The target was a sugar-binding domain-containing protein from Enterococcaceae.

Target sequence: MKISEDRRKMLKIVTMYYEQGLTQAIIARKMGISRPVISKILQQAKESGIVSISIKDESAYAVELGLRIETKYQLDDVIVIPTNEQKQPQTIKREVSQIAAFYLKERLEIGMNIGLSWGTTLADMIDEMPYCSFPTINVSPLVGGISSEHLYFDTNHLVFRLAEKLNSRCQYFYAPALAESIELADVLNKTNLVGNALEQAKKVDFAIIGVGNPNESSTWKQLGYIEEKELQIIKETGVKGDAVASLFDKNGQTVNNEISKRMLGIKVEDLVNIPDLMIIGCGKEKAESIKPLLVGKCCTILVVDQTIAEALL

Starting binder sequence: SDKQEELNKQVIAILADSLEFQIEHFAKNQEDKKKLWKERAEFLRKAAAGYLVPQLEEVAGKIGEKVLNGN

Co-folded model of the target and the binder:
């Protein structure tokens, strides 16, 4: 019976997601079903009562860590996802992404302007967003596009996916996040296309960004955008992290080197003017790169795992 | 200059790639591809620097032919 098979398929998807901790992207590939369909099935399972989600409490330790970070850096909110020997890294990442999505969902307002950077944690968060309808919301990219080969975490695709889930408007960044030369970046910055995108990015009400640590792992090198010589420049010029269109130092200030001049998007110095900035991150190595942004006073909301939280203290 | 002409070609290529990327990955069906091509091509023509418009129109036309002919 098709109804019986549809129910069994839903239960399989729900089990993979809630019990096994698989991402919607992985489930889609395993099941041969599109990601949007997986997302809708999971939402239907919650709405129908087949799945009941309750947040009993966070670990008292994780809550205490969050409060200490909140006080130390004067943040509006800090959410710490507890870690233990039983949680796999992918489960922790999904939980960070899920809490970040819930936080955003509860703060959606008519006419809100939302800004996004790029990255897999941000992509996972968008996968966790429920479908809803806010036609007056606008979603804007904070940085240029990454690659059609990496659609899952590409800036413009993330903007498109969030706008689809919110039934909202969106804008796109018609330039790469990292230009092939300084001269190309300069020309692109003078176009109305890039100028309009930057103007919109600076006016967002709520931004969600990830942070990279190029000293521990360089996504730019892994994607082939920079070579080993350029990575050495990053290490030698005092870079502690990357976020939006900035390579920044220990004080959260943009380092003016040959690579940073090729980046297209808003700078970390622009982030202080955004009313609500959520930084999301997973993995201990991110703490070195998140801390300078907390010192720089641009972050209002932090959603991280326990290993990052412990390193920030 | 020859340097400026090369940079203009790179900008046009980036805009063309962006248009093709959006058509390929954001469109739901063939009708939606045609609508998206029209809207995005017109937006790019209006937003580009005035001297880039003729070159962009040529490239957008080639992309439009690919979309309309099912290539």
């Amino acid at each position: 019976m098709k109804i019986s098979e549809d129910r069994r398929k839903m239960l399989k998807i729900v089990t993979m997601y809630y019990e096994q901790g698989l991402t919607q992207a992985i489930i889609a590939r395993k099941m041969g079903i599109s990601r949007p369909v997986i997302s809708k099935i999971l939402q239907q399972a919650k709405e129908s009562g087949i799945v009941s989600i309750s947040i009993k409490d966070e670990s008292a330790y994780a809550v205490e860590l969050g409060l200490r970070i909140e006080t130390k850096y004067q943040l509006d909110d800090v959410i710490v996802i507890p870690t233990n020997e039983q949680k796999q890294p992918q489960t922790i990442k999904r939980e960070v992404s899920q809490i970040a999505a819930f936080y955003l969902k509860e703060r959606l307002e008519i006419g809100m302007n939302i800004g996004l950077s790029w990255g897999t944690t941000l992509a996972d968060m968008i996968d966790e967003m429920p479908y809803c309808s806010f036609p007056t919301i606008n979603v804007s990219p904070l940085v240029g596009g990454i690659s059609s080969e990496h659609l899952y975490f590409d800036t413009n695709h993330l903007v498109f996916r969030l706008a689809e889930k919110l039934n909202s408007r969106c804008q796109y960044f018609y330039a790469p996040a990292l230009a092939e030369s300084i001269e190309l970046a300069d020309v692109l910055n003078k176009t109305n296309l890039v100028g309009n995108a930057l103007e919109q990015a600076k006016k967002v009400d709520f931004a969600i960004i990830g942070v990279g640590n190029p000293n521990e792992s360089s996504t730019w090198k892994q994607l082939g955008y920079i070579e080993e010589k350029e990575l050495q420049i990053i290490k030698e010029t005092g870079v502690k992290g990357d976020a939006v269109a900035s390579l920044f130092d220990k004080n959260g200030q943009t380092v003016n080197n040959e690579i940073s001049k090729r980046m297209l998007g808003i700078k970390v110095e622009d982030l202080v003017n955004i009313p609500d900035l959520m930084i999301i991150g997973c993995g201990k190595e991110k703490a070195e790169s998140i801390k300078p942004l907390l010192v720089g006073k641009c972050c209002t909301i932090l959603v991280v795992d326990q290993t990052i939280a412990e390193a920030l203290l | 200059s020859d340097k400026q002409e090369e940079l203009n070609k790179q900008v046009i290529a980036i805009l063309a790639d962006s248009l093709e990327f959006q058509i390929e990955h954001f469109a739901k069906n063939q009708e939606d591809k045609k609508k998206l091509w029209k809207e995005r091509a017109e937006f790019l023509r209006k937003a580009a620097a005035g001297y880039l418009v003729p070159q962009l129109e040529e490239v957008a036309g080639k992309i439009g032919e690919k979309v309309l002919n099912g290539n």

All structures were computer models, and all effects on binding were predicted from them rather than measured.

The first design made H25N in helix 1 of the binder. The starting binder, the initial reference, could not be placed reliably on the target, so His25 had no assignable contacts. With H25N, the predicted association seemed to hold about level. Asn25 lay against target Leu151, but that contact brought no clear advantage, and the substitution was not kept.

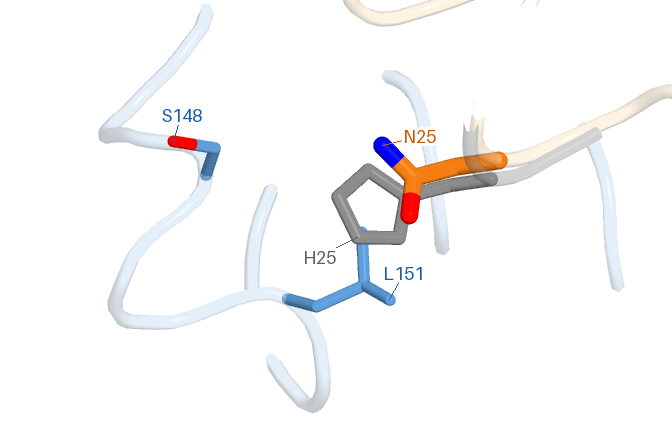
H25N near target Ser148 and Leu151, with the old side chain in gray, the new one in orange and target residues in blue. Each close-up shows one of several predicted models, with close polar atoms joined by dashes; the description keeps to bonds found in a majority of the models.

L7M exchanged a helix 1 leucine, likewise without known partners, for the more flexible methionine. With it installed, the design was predicted to be an inferior binder. Its position on the target remained uncertain, leaving no contacts to explain the decline.

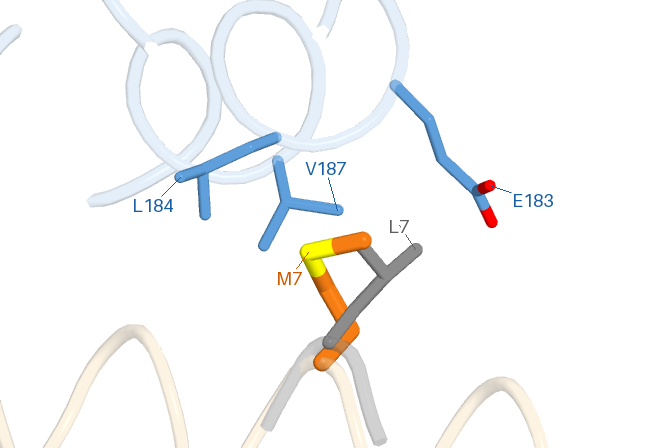
L7M beside target Glu183, Leu184 and Val187.

Q10F put an aromatic ring in place of a polar helix 1 glutamine, whose contacts were also undefined. The prediction marked it as affinity-reducing. Again no dependable binding arrangement emerged, so the cause stayed unclear.

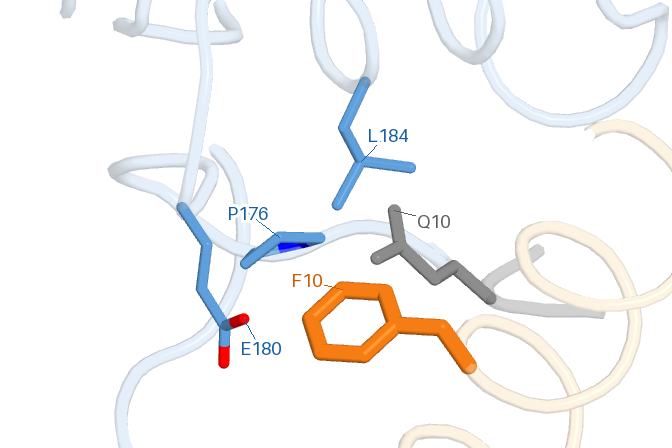
Q10F with target Pro176, Glu180 and Leu184.

L15Y replaced another helix 1 leucine that had no settled place on the target. With L15Y, the modelled association seemed to improve greatly, and this design became the reference. The binder now adopted a defined position, with Tyr15 against target Tyr174 and Leu193. A broad ring can pack with both aromatic and aliphatic neighbours, and it probably supplied an anchor that leucine could not.

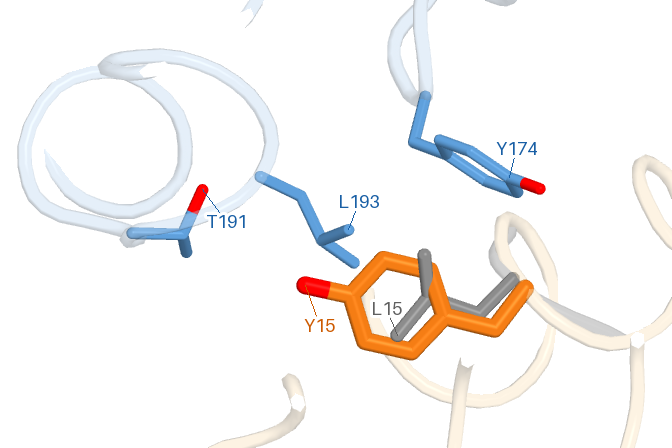
L15Y among target Tyr174, Thr191 and Leu193.

H25N was then tried in the Tyr15 background, where His25 rested on target Leu151. This time the design was expected to be a poorer binder than the reference. Asn25 still reached Leu151, but binder Ser18 and Phe21 left target Tyr172, and binder Gln10 lost its hydrogen bond to target Glu180. The histidine ring may have helped seat the helix, a role that could show only once there was a defined interface to disturb.

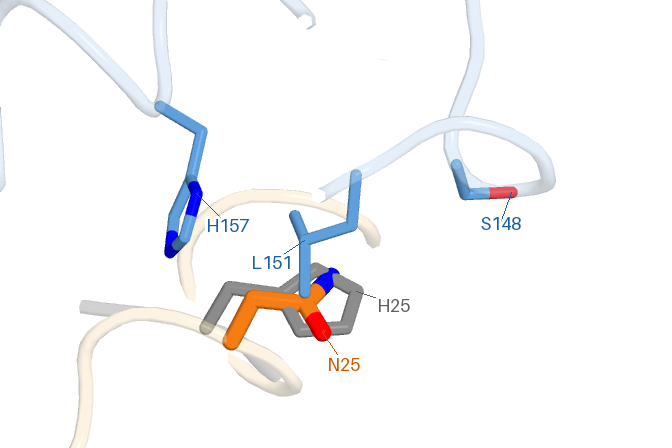
H25N alongside target Ser148, Leu151 and His157.

A47F enlarged a helix 2 alanine that touched target Leu193. It was computed to reduce affinity sharply. Phe47 met target Leu193 and Asn196, while the bond from binder Gln10 to target Glu180 disappeared. A ring in a space suited to a methyl group may have nudged the binder out of alignment, despite the added local contact.

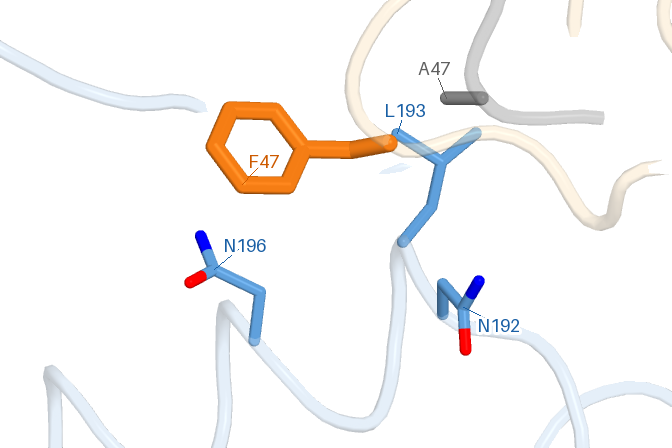
A47F next to target Asn192, Leu193 and Asn196.

F26N placed a small amide where a helix 1 ring had packed against target His157, Phe160 and Tyr172. With F26N, the predicted association deteriorated severely. Asn26 hydrogen-bonded to target His157 and the backbone of Asn156, and still touched Phe160 and Tyr172. However, the binder shifted, separating its Ser18 and Phe21 from target Tyr172 and breaking its Gln10 bond to target Glu180. New hydrogen bonds must repay the cost of stripping water from polar groups, and these apparently could not replace aromatic packing.

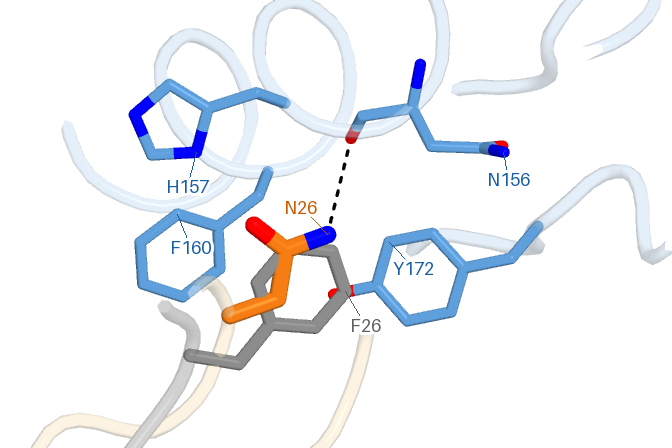
F26N with target Asn156, His157, Phe160 and Tyr172.

Y15H changed the binder tyrosine that lay on target Tyr174 and Leu193. With histidine installed, the design was predicted to be a far inferior binder. It could no longer be positioned with confidence. Since neither leucine nor the smaller, more polar histidine ring matched tyrosine, this site seemed to need a large aromatic surface, though the hydroxyl's role was not tested separately.

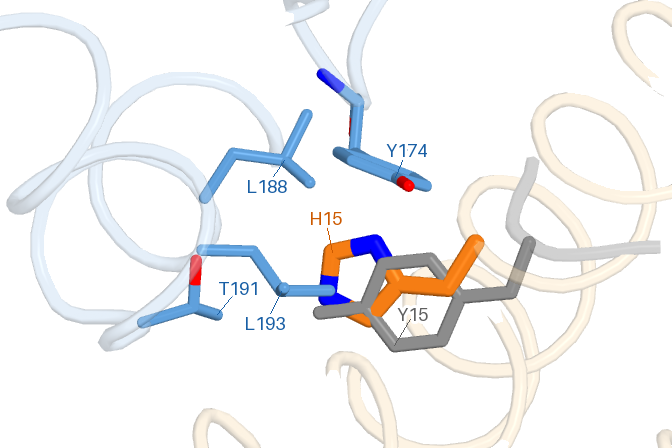
Y15H amid target Tyr174, Leu188, Thr191 and Leu193.

Q22V altered a helix 1 glutamine that leaned on target Tyr172 and hydrogen-bonded to Tyr174. The substitution was modelled as strongly affinity-reducing. Val22 touched both tyrosines without that bond. Binder Arg40 gained a hydrogen bond to target Tyr174 and binder Phe26 reached target Asn156, but binder Gln10 lost its bond to target Glu180. Valine is short and branches next to the backbone, so it may have suited both the site and the helix poorly.

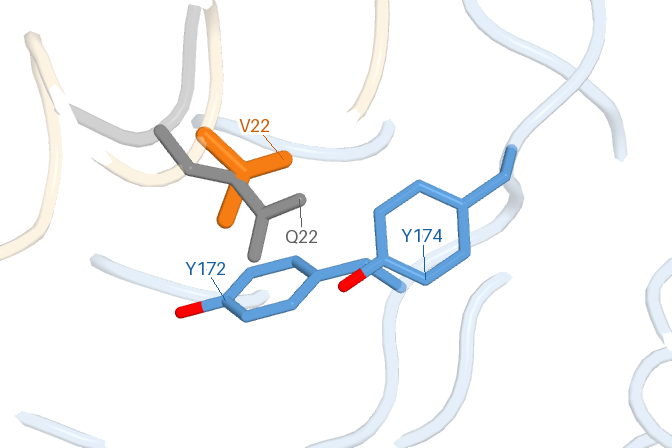
Q22V facing target Tyr172 and Tyr174.

L7F introduced a ring where binder Leu7 contacted target Glu183 and Leu184. With L7F, the computed association seemed to weaken greatly. No reliable placement remained, so new contacts could not be read. Methionine had also fared worse here in the starting background, suggesting that leucine's shape mattered beyond its hydrophobicity.

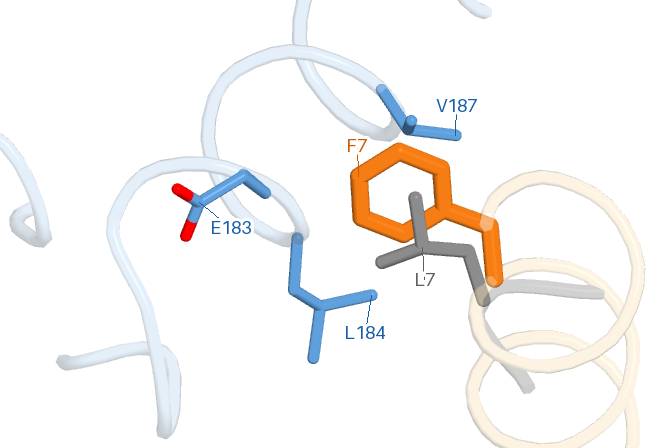
L7F near target Glu183, Leu184 and Val187, with the variant overlaid on the earlier design's pose.

L44N swapped a helix 2 leucine touching target Tyr174 for a polar residue of similar size. The resulting design was expected to be a much weaker binder. Asn44 hydrogen-bonded to Tyr174 and packed against it and target Leu193. Elsewhere the binder gained contacts with target Val187 and Asn192, but its Lys3 left target Glu183, its Phe43 left Tyr174, and its Gln10 bond to target Glu180 broke. Burying an amide in these largely hydrophobic surroundings probably cost more than the new bonds returned.

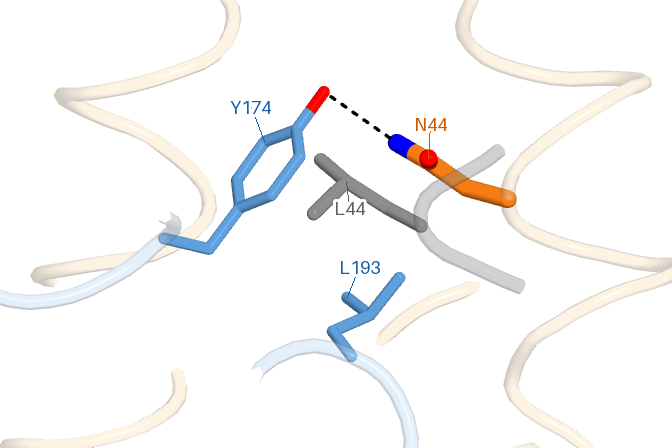
L44N by target Tyr174 and Leu193, with the old binder overlaid on the new pose.

Q22R put a long, charged side chain in place of the binder glutamine that engaged target Tyr172 and Tyr174. The predicted effect was reduced affinity. Arg22 packed against both rings and kept a hydrogen bond to Tyr174, while binder Glu57 reached target Thr191 and Asn192. However, binder Ser18 lost target Tyr174, and binder Phe43 lost Tyr174 and Leu193. Accommodating arginine's bulk and charge may have outweighed the gains.

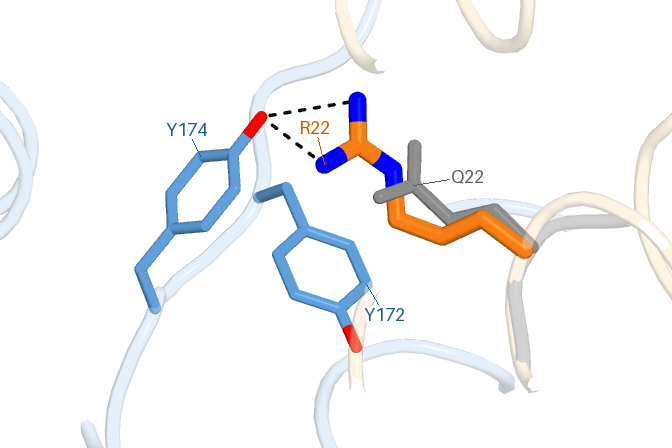
Q22R beside target Tyr172 and Tyr174.

F21V replaced a helix 1 ring that spanned target Ser148, Leu151, Asp154, His157 and Tyr172. With F21V, the modelled association seemed to deteriorate. Val21 retained only Ser148. Binder Ile14 picked up target Ile146, but binder Ser18 left target Tyr172, and the bond between binder Gln10 and target Glu180 was lost. Valine was probably too small to cover this wide patch.

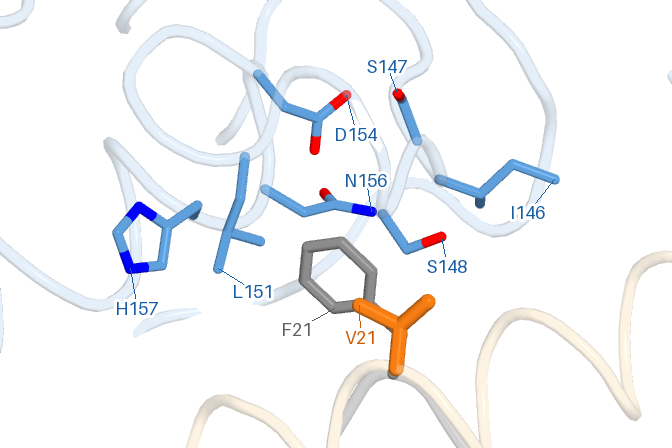
F21V with target Ile146, Ser147, Ser148, Leu151, Asp154, Asn156 and His157.

Q22L substituted leucine for binder Gln22, which touched target Tyr172 and hydrogen-bonded to Tyr174. With Q22L installed, the design was predicted to be a superior binder, and it became the reference, retaining L15Y. Leu22 lay against both tyrosines. Binder Phe43 and Leu44 withdrew from the target, while binder Glu57 gained packing with target Thr191 and Asn192 and a hydrogen bond to the Asn192 backbone. Arginine had brought similar Glu57 contacts, so those alone were unlikely to explain the gain. Leucine plausibly offered a nonpolar surface with more reach than valine and without the burial cost of glutamine or arginine.

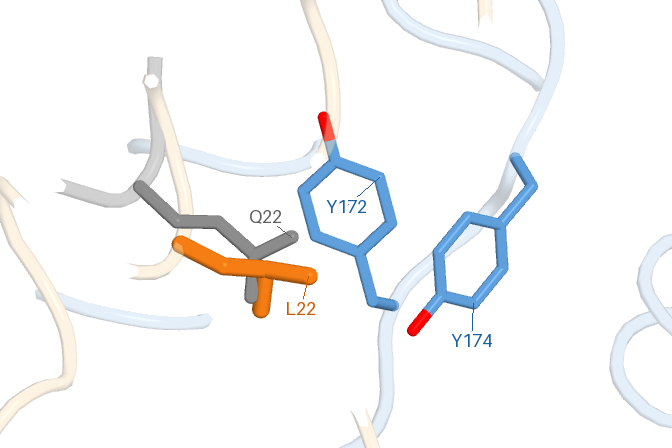
Q22L next to target Tyr172 and Tyr174.

E57W changed the helix 3 glutamate that packed along target Thr191, Asn192 and Leu193 and hydrogen-bonded to the backbones of Asn192 and Leu193. It was computed to be strongly affinity-reducing. Trp57 kept the same neighbours, and binder Val11 gained target Val187, but the backbone bonds vanished. A carboxylate can accept hydrogen bonds from backbone NH groups in a way tryptophan cannot, which likely accounted for the loss.

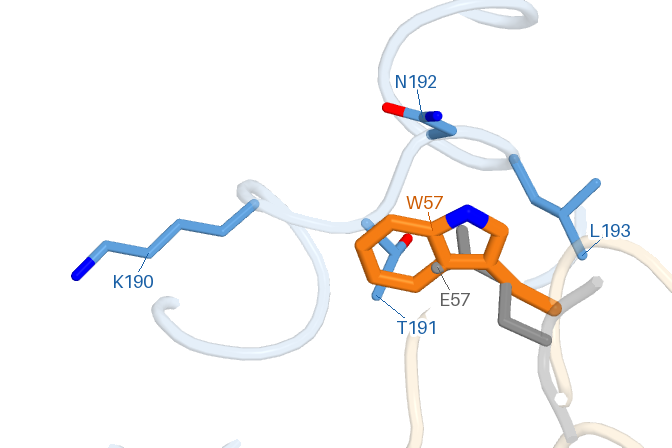
E57W alongside target Lys190, Thr191, Asn192 and Leu193.

The best design overall was L15Y/Q22L, which had a confidently modelled interface and was predicted to bind far better than the start.

Final binder sequence: SDKQEELNKQVIAIYADSLEFLIEHFAKNQEDKKKLWKERAEFLRKAAAGYLVPQLEEVAGKIGEKVLNGN

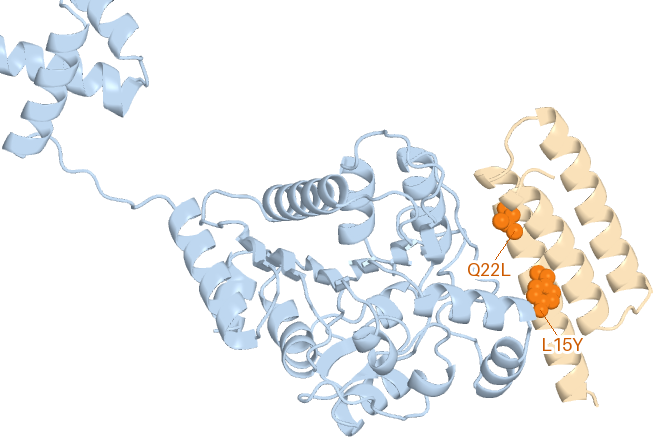
The final complex, with the target in pale blue, the binder in pale orange and the L15Y/Q22L side chains as orange spheres.

Taken together, the predictions favored a binder whose helix 1 laid well-fitted aromatic and nonpolar side chains across the target surface around Tyr172 and Tyr174. They preferred tyrosine at binder position 15 against target Leu193, and leucine at 22 against the target tyrosines. They also favored keeping phenylalanine at 21 and 26 for the region around target His157, Phe160 and Tyr172, histidine at 25 beside target Leu151, and leucine at 7 beside target Leu184.

Beyond that helix, the models favored a hydrogen-bond acceptor, glutamate, at binder position 57 for the backbone of target Asn192 and Leu193. Small Ala47 and nonpolar Leu44 were preferred when tested, although neither binder residue touched the target in the final model. The predictions argued against shrinking the interface rings, adding rings at binder positions 7, 47 or 57, placing valine or arginine at 22, and trading hydrophobic packing for polar groups, even when those groups formed new hydrogen bonds.